Biochemist: Which surface of the target, a PemK/MazF family toxin from Megasphaera, does this nanobody cover?

The target: MVEIGEILWLRMRFNNDPGTISKTKHPYVVIRKSELGFIEVGQLDSLQGKEYKVAFKSNHLVRCKGQSAITKDGYIQMDNCFMIDDYDELSKYSRGKLTDVLTKDIVSHYNEYQSNNEISENKTVYLPKEEVEALNDT

The starting nanobody: EVKLVESGGGLVQPGGSLRLSCAASGFTTIPNNMGWYRQTPGKQRDLVADILNRNIKIYGDSVKGRFTISRDNTKNTVYLQMNSLKPEDTAVYYCAAEVVTPEYTVYWGQGTQVTVSS

Folding the sequences together gives this model.
């Protein structure tokens, strides 16, 4: 079972136009677990060359200082919704966990943003277990 | 006070159709997710259909292609159109709504019985 604050390394299908599948695995932070059997994850993007991104209220800065699970500063876009089936074997993609303090900050920002803003369909992804495994178990 | 009220259940022959309705009241914001789950005795509730993040429709594998979820925001109502019903679809069908603020809460309706039997 994965926990809130864990970092899953996953290939993802995006709902951009046209839709794309990531070529490599990227880090995703577990932000929420639903009692309805889903998790929500945030893609951790690199800040390198994108420092202006921290000015947007929809972005959450993630500093690597004090975090054993990450080596570079990044950000999470709160205006994206990545949902995945919650199943036991998800833990095989785990590569560590953020500290509780940073995790609580991310969760609080995500919950507030998502509750107060509509998330466009092209920024919402749902990956069932079978698709997660098809993309990541090769 | 939040309430979810299901209707439209009943007895139907195999191959028949039913339309379930879930009337929602008392929400101050639109729920993040609204959908349908079903339960047979002694088993956990299983996904039937859900509208995720107010816009993405998902279906359980056993109902895909036969069931259609829809939402009427003007009436705060979620519908489940159930076609080509099979005996395996016999269950109590529950409406569920998930809200994340101010506190995380899942609301459940009382359930409506669907029985598919010849």
């Amino acid at each position: 079972m994965v926990e809130i604050g864990e970092i899953l390394w996953l290939r993802m299908r995006f709902n951009n136009d046209p839709g794309t599948i990531s070529k490599t695995k990227h880090p995703y932070v577990v932000i929420r677990k639903s009692e309805l059997g889903f998790i929500e994850v945030g893609q951790l993007d690199s800040l390198q060359g994108k420092e202006y991104k921290v000015a947007f209220k929809s972005n959450h800065l993630v500093r690597c200082k004090g975090q054993s699970a990450i080596t570079k500063d990044g950000y999470i876009q709160m205006d994206n919704c990545f949902m995945i089936d919650d199943y036991d074997e998800l833990s095989k993609y785990s590569r560590g966990k953020l500290t509780d303090v940073l995790t609580k900050d991310i969760v609080s920002h995500y919950n507030e943003y998502q509750s107060n803003n509509e998330i466009s369909e092209n920024k919402t992804v749902y990956l069932p277990k079978e698709e997660v495994e098809a993309l990541n178990d090769t | 006070e939040v309430k979810l009220v299901e209707s439209g259940g009943g007895l139907v022959q195999p191959g028949g159709s039913l339309r379930l309705s879930c009337a929602a009241s008392g929400f101050t914001t639109i729920p993040n997710n609204m959908g349908w789950y079903r339960q047979t005795p002694g088993k956990q509730r299983d996904l039937v259909a859900d509208i995720l993040n107010r816009n993405i429709k998902i279906y359980g594998d056993s109902v895909k292609g036969r069931f259609t979820i829809s939402r009427d925001n003007t009436k705060n109502t979620v519908y489940l159109q159930m076609n080509s019903l099979k005996p395996e679809d016999t269950a109590v069908y529950y409406c569920a709504a998930e809200v994340v603020t101010p506190e995380y809460t899942v609301y459940w309706g009382q359930g409506t019985q669907v029985t598919v039997s010849s």

Structural biologist: Strands and loops where the target's hydrophobic Leu36, Phe38, Met83 and Tyr126 lie alongside charged Arg32 and Glu40, plus its loop around Ile119. Both chains are numbered sequentially. Every structure and binding outcome here is computed, not measured.

Biochemist: In the binder, CDR2's Ile58 rests against target Phe38 and Tyr126, and CDR3's Val100 against Arg32. How does swapping Ile58 to Tyr and Val100 to Ser affect the favourability of binding?

Structural biologist: It is predicted to go down, and no reliable pose emerges. Either swap could be responsible.

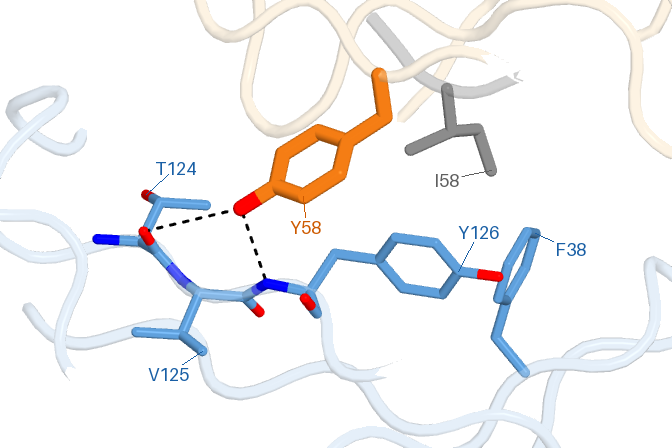
Ile58 to Tyr, with the old side chain gray, the new orange, and target residues, including Phe38 and Tyr126, blue. Throughout, dashed lines are the polar contacts of just the one model drawn; the text goes by what most predictions agree on, which may be fewer bonds.

Biochemist: In CDR2, Leu52 touches target Phe38, Met83 and Tyr126, while Lys57 has no steady partner. Does Leu52 to Lys with Lys57 to Leu disrupt association?

Structural biologist: No, predicted association improves, making this mutant the parent for further swaps. The pose shifts, and Lys52 forms a salt bridge with target Glu40 while lying against Cys81 and Met83. That pairing may outweigh repulsion from the target's nearby Arg32, though neither swap is tested alone.

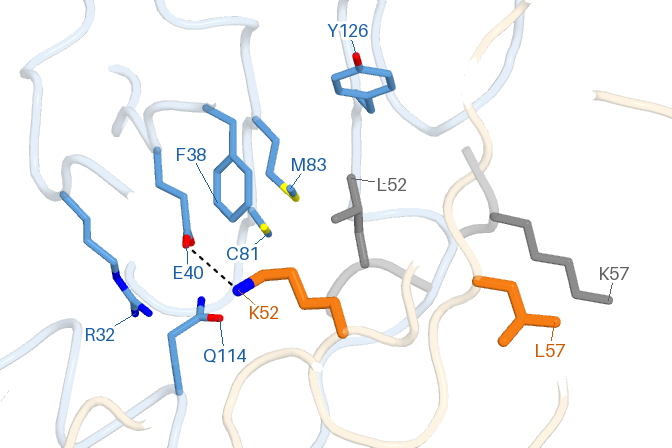
Leu52 to Lys and Lys57 to Leu, with target Arg32, Glu40, Cys81 and Met83.

Biochemist: Consider Ile56 to Lys with Glu98 to Asp. CDR2's Ile56 contacts target Ile119 and Thr124; CDR3's Glu98 pairs with target Arg32, hydrogen-bonds to Ser34 and touches Leu36. Is binding raised, lowered or preserved?

Structural biologist: Lowered, in the prediction. Asp98 keeps the salt bridge but loses Ser34, perhaps through shorter reach, and Lys56 loses Ile119.

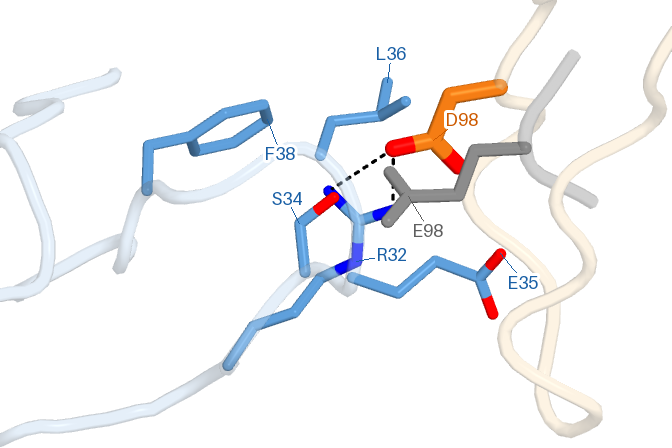
Glu98 to Asp, with target Arg32, Ser34 and Leu36.

Biochemist: Suppose I claim that Ile56 to Glu alone, replacing that packing on target Ile119 and Thr124, beats the parent. Do you agree?

Structural biologist: I disagree; predicted binding is far worse, with no dependable pose. A carboxylate is probably costly to shield from water where isoleucine sits.

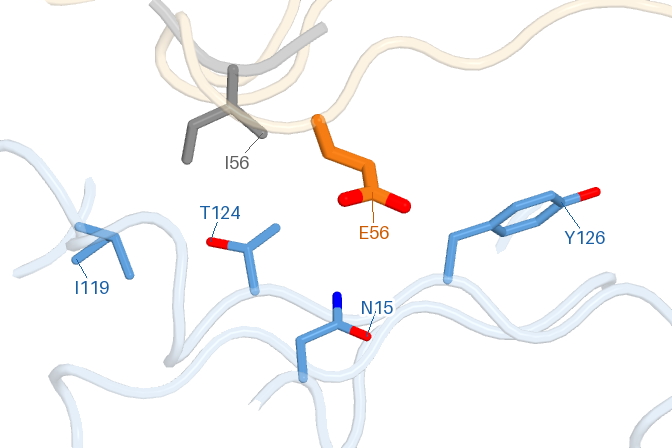
Ile56 to Glu, with target Ile119, Thr124 and Tyr126.

Biochemist: Lys52 and Glu98 pair with target Glu40 and Arg32, respectively. Is Lys52 to Glu with Glu98 to Asp bad news?

Structural biologist: Yes, very bad news for predicted binding. The pose is uncertain, but Glu52 would plausibly repel target Glu40, and the shorter Asp98 may add to the cost.

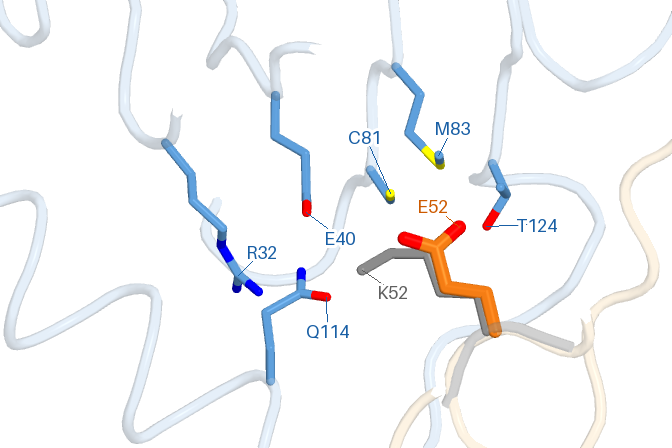
Lys52 to Glu, laid onto the parent's pose, with target Arg32, Glu40 and Met83.

Biochemist: CDR3's Thr101 only grazes target Ser115, while Glu98 holds Arg32 and Ser34. What do Glu98 to Ile and Thr101 to Asp do to favourability?

Structural biologist: The computed favourability falls sharply, and the binder cannot be placed reliably. Isoleucine cannot make glutamate's polar bonds, a likely cause, although Asp101 may contribute.

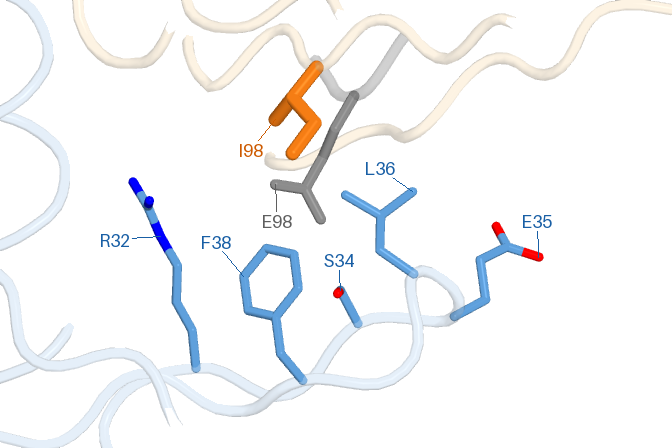
Glu98 to Ile, with target Arg32, Ser34 and Leu36.

Biochemist: CDR2's Tyr59 brushes target Tyr126, as Thr101 does Ser115. Does Tyr59 to Gln with Thr101 to Ile disrupt association?

Structural biologist: No, predicted association is about the same, so the parent stays. Gln59 remains marginal, and Ile101 packs against target Asn111 and Ser115, while binder Ile56 loses Ile119. These changes may offset each other.

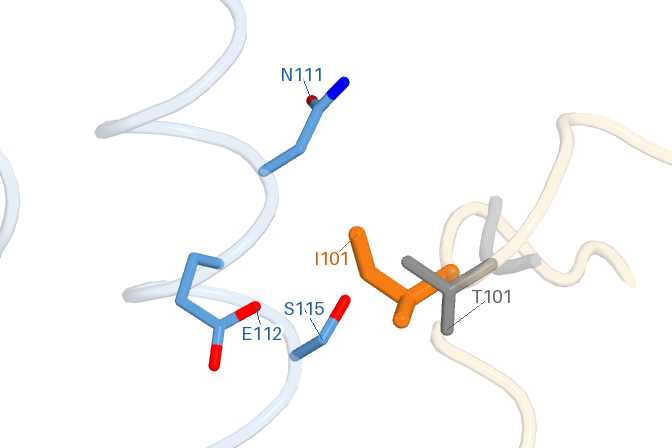
Thr101 to Ile, with target Asn111, Glu112 and Ser115.

Biochemist: Take Ile58 to Val with Glu98 to Phe. Ile58 now touches target Met83 and Tyr126, and Glu98 still engages Arg32 and Ser34. Does binding rise, fall or hold?

Structural biologist: It is predicted to fall steeply, leaving no trustworthy pose. Losing Glu98's polar bonds is again a suspect, and the smaller valine may pack less well.

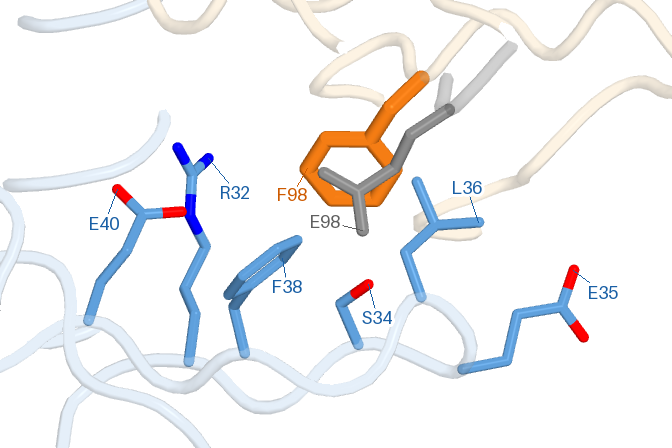
Glu98 to Phe, with target Arg32, Ser34, Leu36 and Phe38.

Biochemist: Ile58 has those same partners, and CDR3's Tyr104 lies against target Glu35, hydrogen-bonding to its backbone. Would you agree that Ile58 to Leu with Tyr104 to Lys makes a better binder?

Structural biologist: No, it is expected to bind worse. Leu58 only skims target Tyr126, and Lys104 finds no stable partner, so both isoleucine's shape and the aromatic ring may matter.

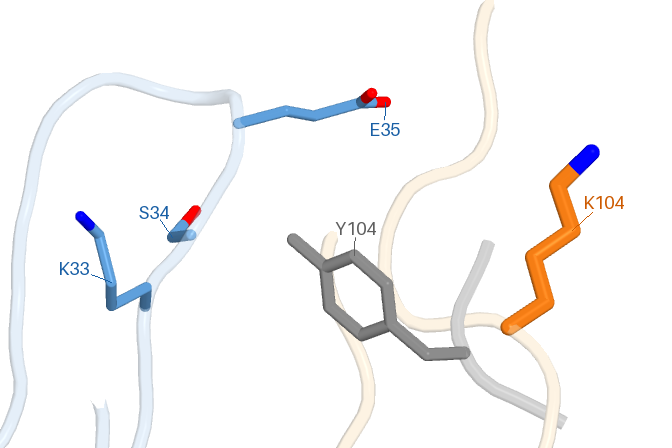
Tyr104 to Lys, with target Lys33, Ser34 and Glu35.

Biochemist: CDR1's Pro31 makes no lasting contact, and CDR3's Val106 touches target Glu35 and Leu36. Is Pro31 to Asn with Val106 to Thr bad news?

Structural biologist: No, very good news: predicted binding is far better, and this becomes the parent. Asn31 hydrogen-bonds to the target backbone at Gln114 and Asn117 and touches Ile119, while Thr106 keeps valine's partners. The pose shifts, bringing binder Asp50 onto target Phe38 and binder Arg54 into a salt bridge with Glu121. The new amide probably anchors the loop, though this pair alone cannot establish that.

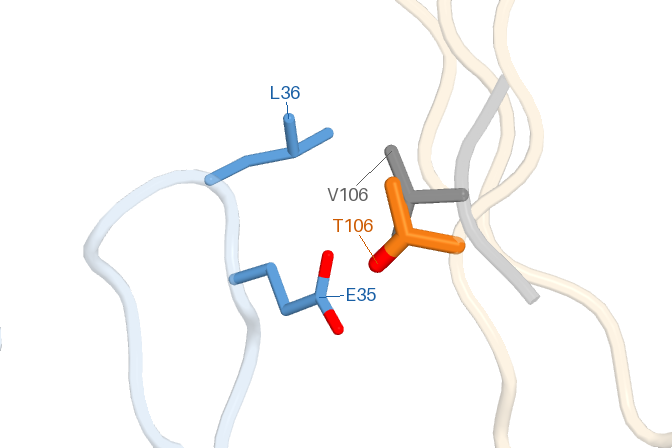
Val106 to Thr, with target Glu35 and Leu36.

Biochemist: With Asn31 on that loop and Ile56 now against target Tyr126, how does favourability respond to Asn31 to Pro and Ile56 to Val?

Structural biologist: It drops a long way in the prediction. Pro31 lets go of the loop, the pose shifts, and Val56 meets target Glu121 and Thr124. Thr106 is still present, which points toward Asn31 as the source of the earlier gain.

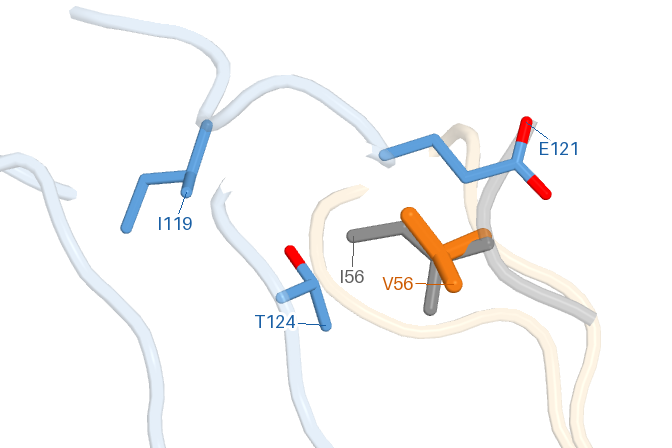
Ile56 to Val, with the old binder laid onto the new pose, near target Ile119, Glu121 and Thr124.

Biochemist: CDR1's Asn33 lightly touches target Ser34, Leu36, Phe38 and Met83. Does Asn33 to Leu disrupt association?

Structural biologist: No, modelled association is promoted, and this mutant becomes the parent. Leu33 settles against target Leu36 and Phe38, which probably suit a hydrocarbon better than an amide. Hydrogen bonds from CDR2 to target Thr124 also rearrange.

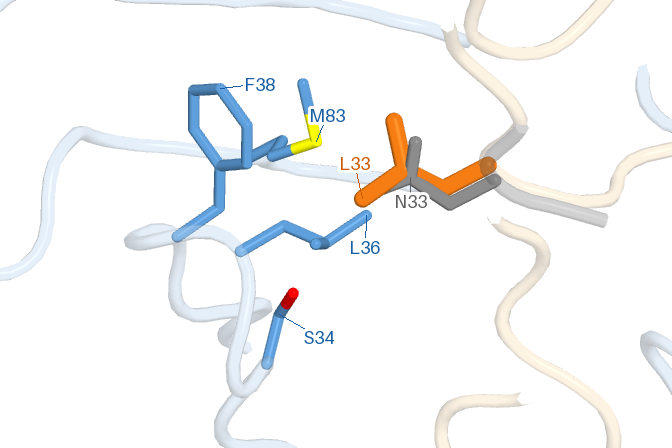
Asn33 to Leu, with target Ser34, Leu36, Phe38 and Met83.

Biochemist: Consider Leu33 to Tyr, at that contact with target Leu36 and Phe38. Does it raise, lower or preserve binding?

Structural biologist: It greatly lowers predicted binding. Tyr33 keeps both partners and adds Met83, but binder Asn53 and Asn55 lose hydrogen bonds to the target backbone, and Ile58 leaves Phe38. The larger ring may push CDR2 out of position.

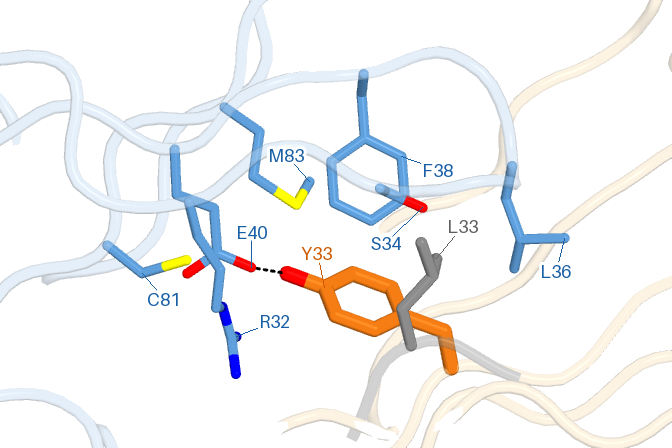
Leu33 to Tyr, with target Leu36, Phe38 and Met83.

Biochemist: Asn31 now bonds to the target backbone at Gln114, Asn117 and Ile119. Say I claim Asn31 to Ala improves on the parent. Agree or disagree?

Structural biologist: Disagree; computed binding is far worse. Ala31 has no steady contact, and CDR2 loses hydrogen bonds to target Thr124. This single swap suggests that the amide itself matters, beyond simply removing proline.

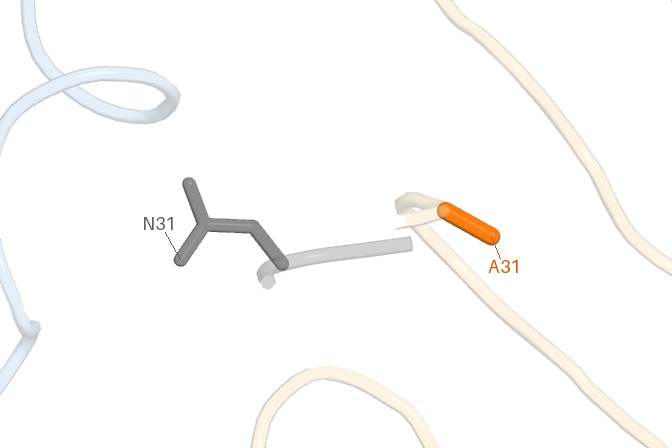
Asn31 to Ala, with the old binder laid onto the new pose and no target residue near enough to draw.

Biochemist: In CDR2, Asp50 touches target Phe38, and Asn53 hydrogen-bonds to Thr124 and the Ile119 backbone. Is Asp50 to Tyr with Asn53 to Arg bad news?

Structural biologist: Yes, predicted binding weakens. Tyr50 adds target Leu36, and Arg53 bonds to Gln114 and Thr124, but both it and binder Asn31 lack the parent's bonds to the Ile119 backbone. The added bulk may disturb the fit against that loop.

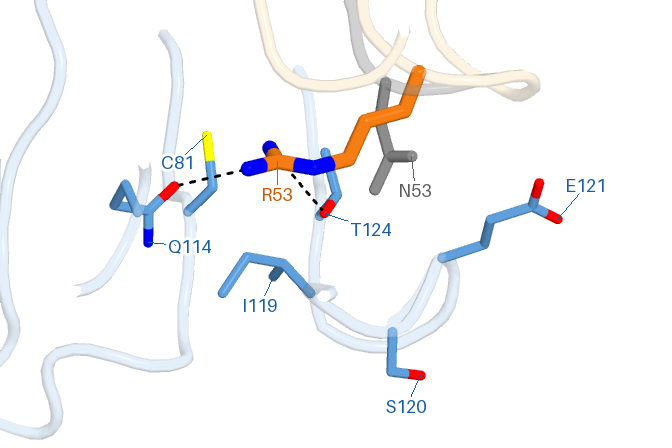
Asn53 to Arg, with target Gln114, Ile119 and Thr124.

Biochemist: CDR2's Asn55 bonds to the target backbone at Glu121 and Thr124, and Asn31 holds the adjoining loop. How do Asn31 to Pro and Asn55 to Tyr affect favourability?

Structural biologist: It is predicted to plunge. Pro31 loses the loop, Tyr55 lies against target Ser120 and Glu121 without those bonds, and binder Asn53 loses its bonds too. Removing Asn31 could be enough, so tyrosine's share is unclear.

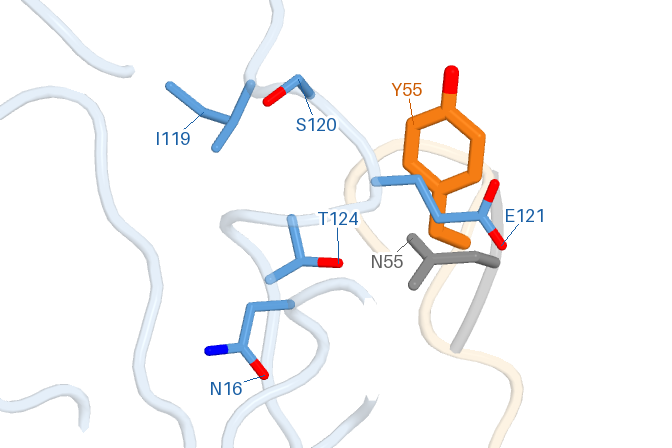
Asn55 to Tyr, with target Ser120, Glu121 and Thr124.

Biochemist: Lys52 pairs with target Glu40 and touches Met83, while Val100 now meets target Asn111. Does Lys52 to His with Val100 to Tyr disrupt association?

Structural biologist: Yes, severely, in the prediction. His52 keeps Met83 and Tyr100 keeps Asn111, but the Glu40 salt bridge disappears, as do bonds to the target's Ile119 backbone. Histidine, shorter and mostly neutral, probably cannot replace lysine, though Tyr100 may share the blame.

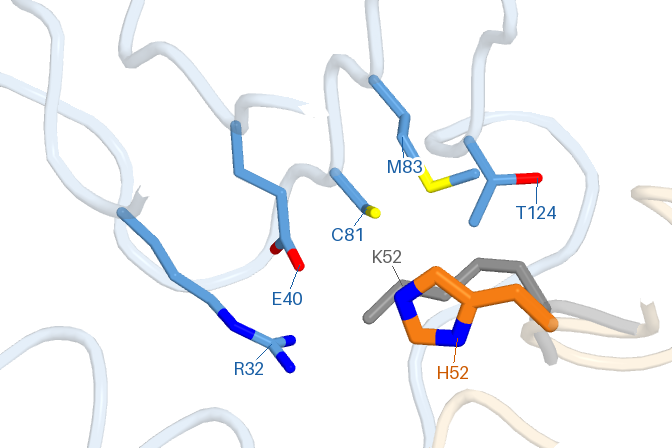
Lys52 to His, with target Arg32, Glu40 and Met83.

Biochemist: Which design comes out best overall?

Structural biologist: The one carrying Pro31 to Asn, Asn33 to Leu, Leu52 to Lys, Lys57 to Leu and Val106 to Thr. It is predicted to bind far better than the start, with a confidently modelled interface.

Its sequence: EVKLVESGGGLVQPGGSLRLSCAASGFTTINNLMGWYRQTPGKQRDLVADIKNRNILIYGDSVKGRFTISRDNTKNTVYLQMNSLKPEDTAVYYCAAEVVTPEYTTYWGQGTQVTVSS

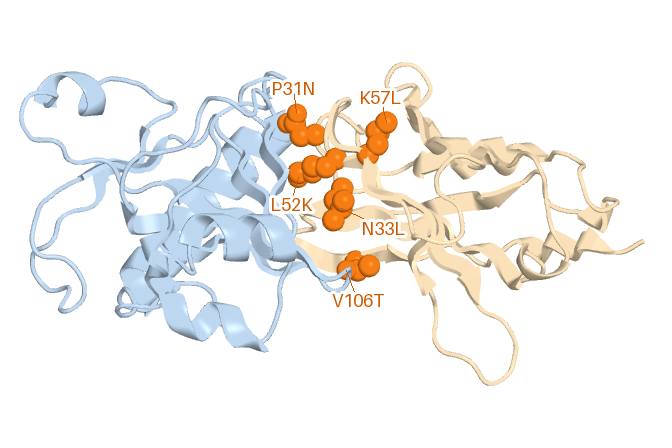
The final complex, with the target pale blue, the binder pale orange and side chains that differ from the start as orange spheres.

Biochemist: So what does this target want from a binder?

Structural biologist: The predictions favor small amides that hydrogen-bond to the target backbone between Gln114 and Thr124: most clearly the binder's Asn31, and probably Asn53 and Asn55. Over the target's Leu36, Phe38 and Tyr126, they favor medium aliphatic side chains, namely Leu33, Ile56 and Ile58. They also favor Lys52 facing target Glu40, Glu98 reaching Ser34, and Tyr104 alongside, though the evidence for these three, as for positions 53, 55 and 58, comes from paired swaps.

They argue against proline or alanine at binder position 31, tyrosine at 33 and glutamate at 56, and less directly against an acid at 52 or a hydrophobic residue at 98. Larger side chains that add contacts fare poorly when hydrogen bonds to the target backbone are lost in exchange.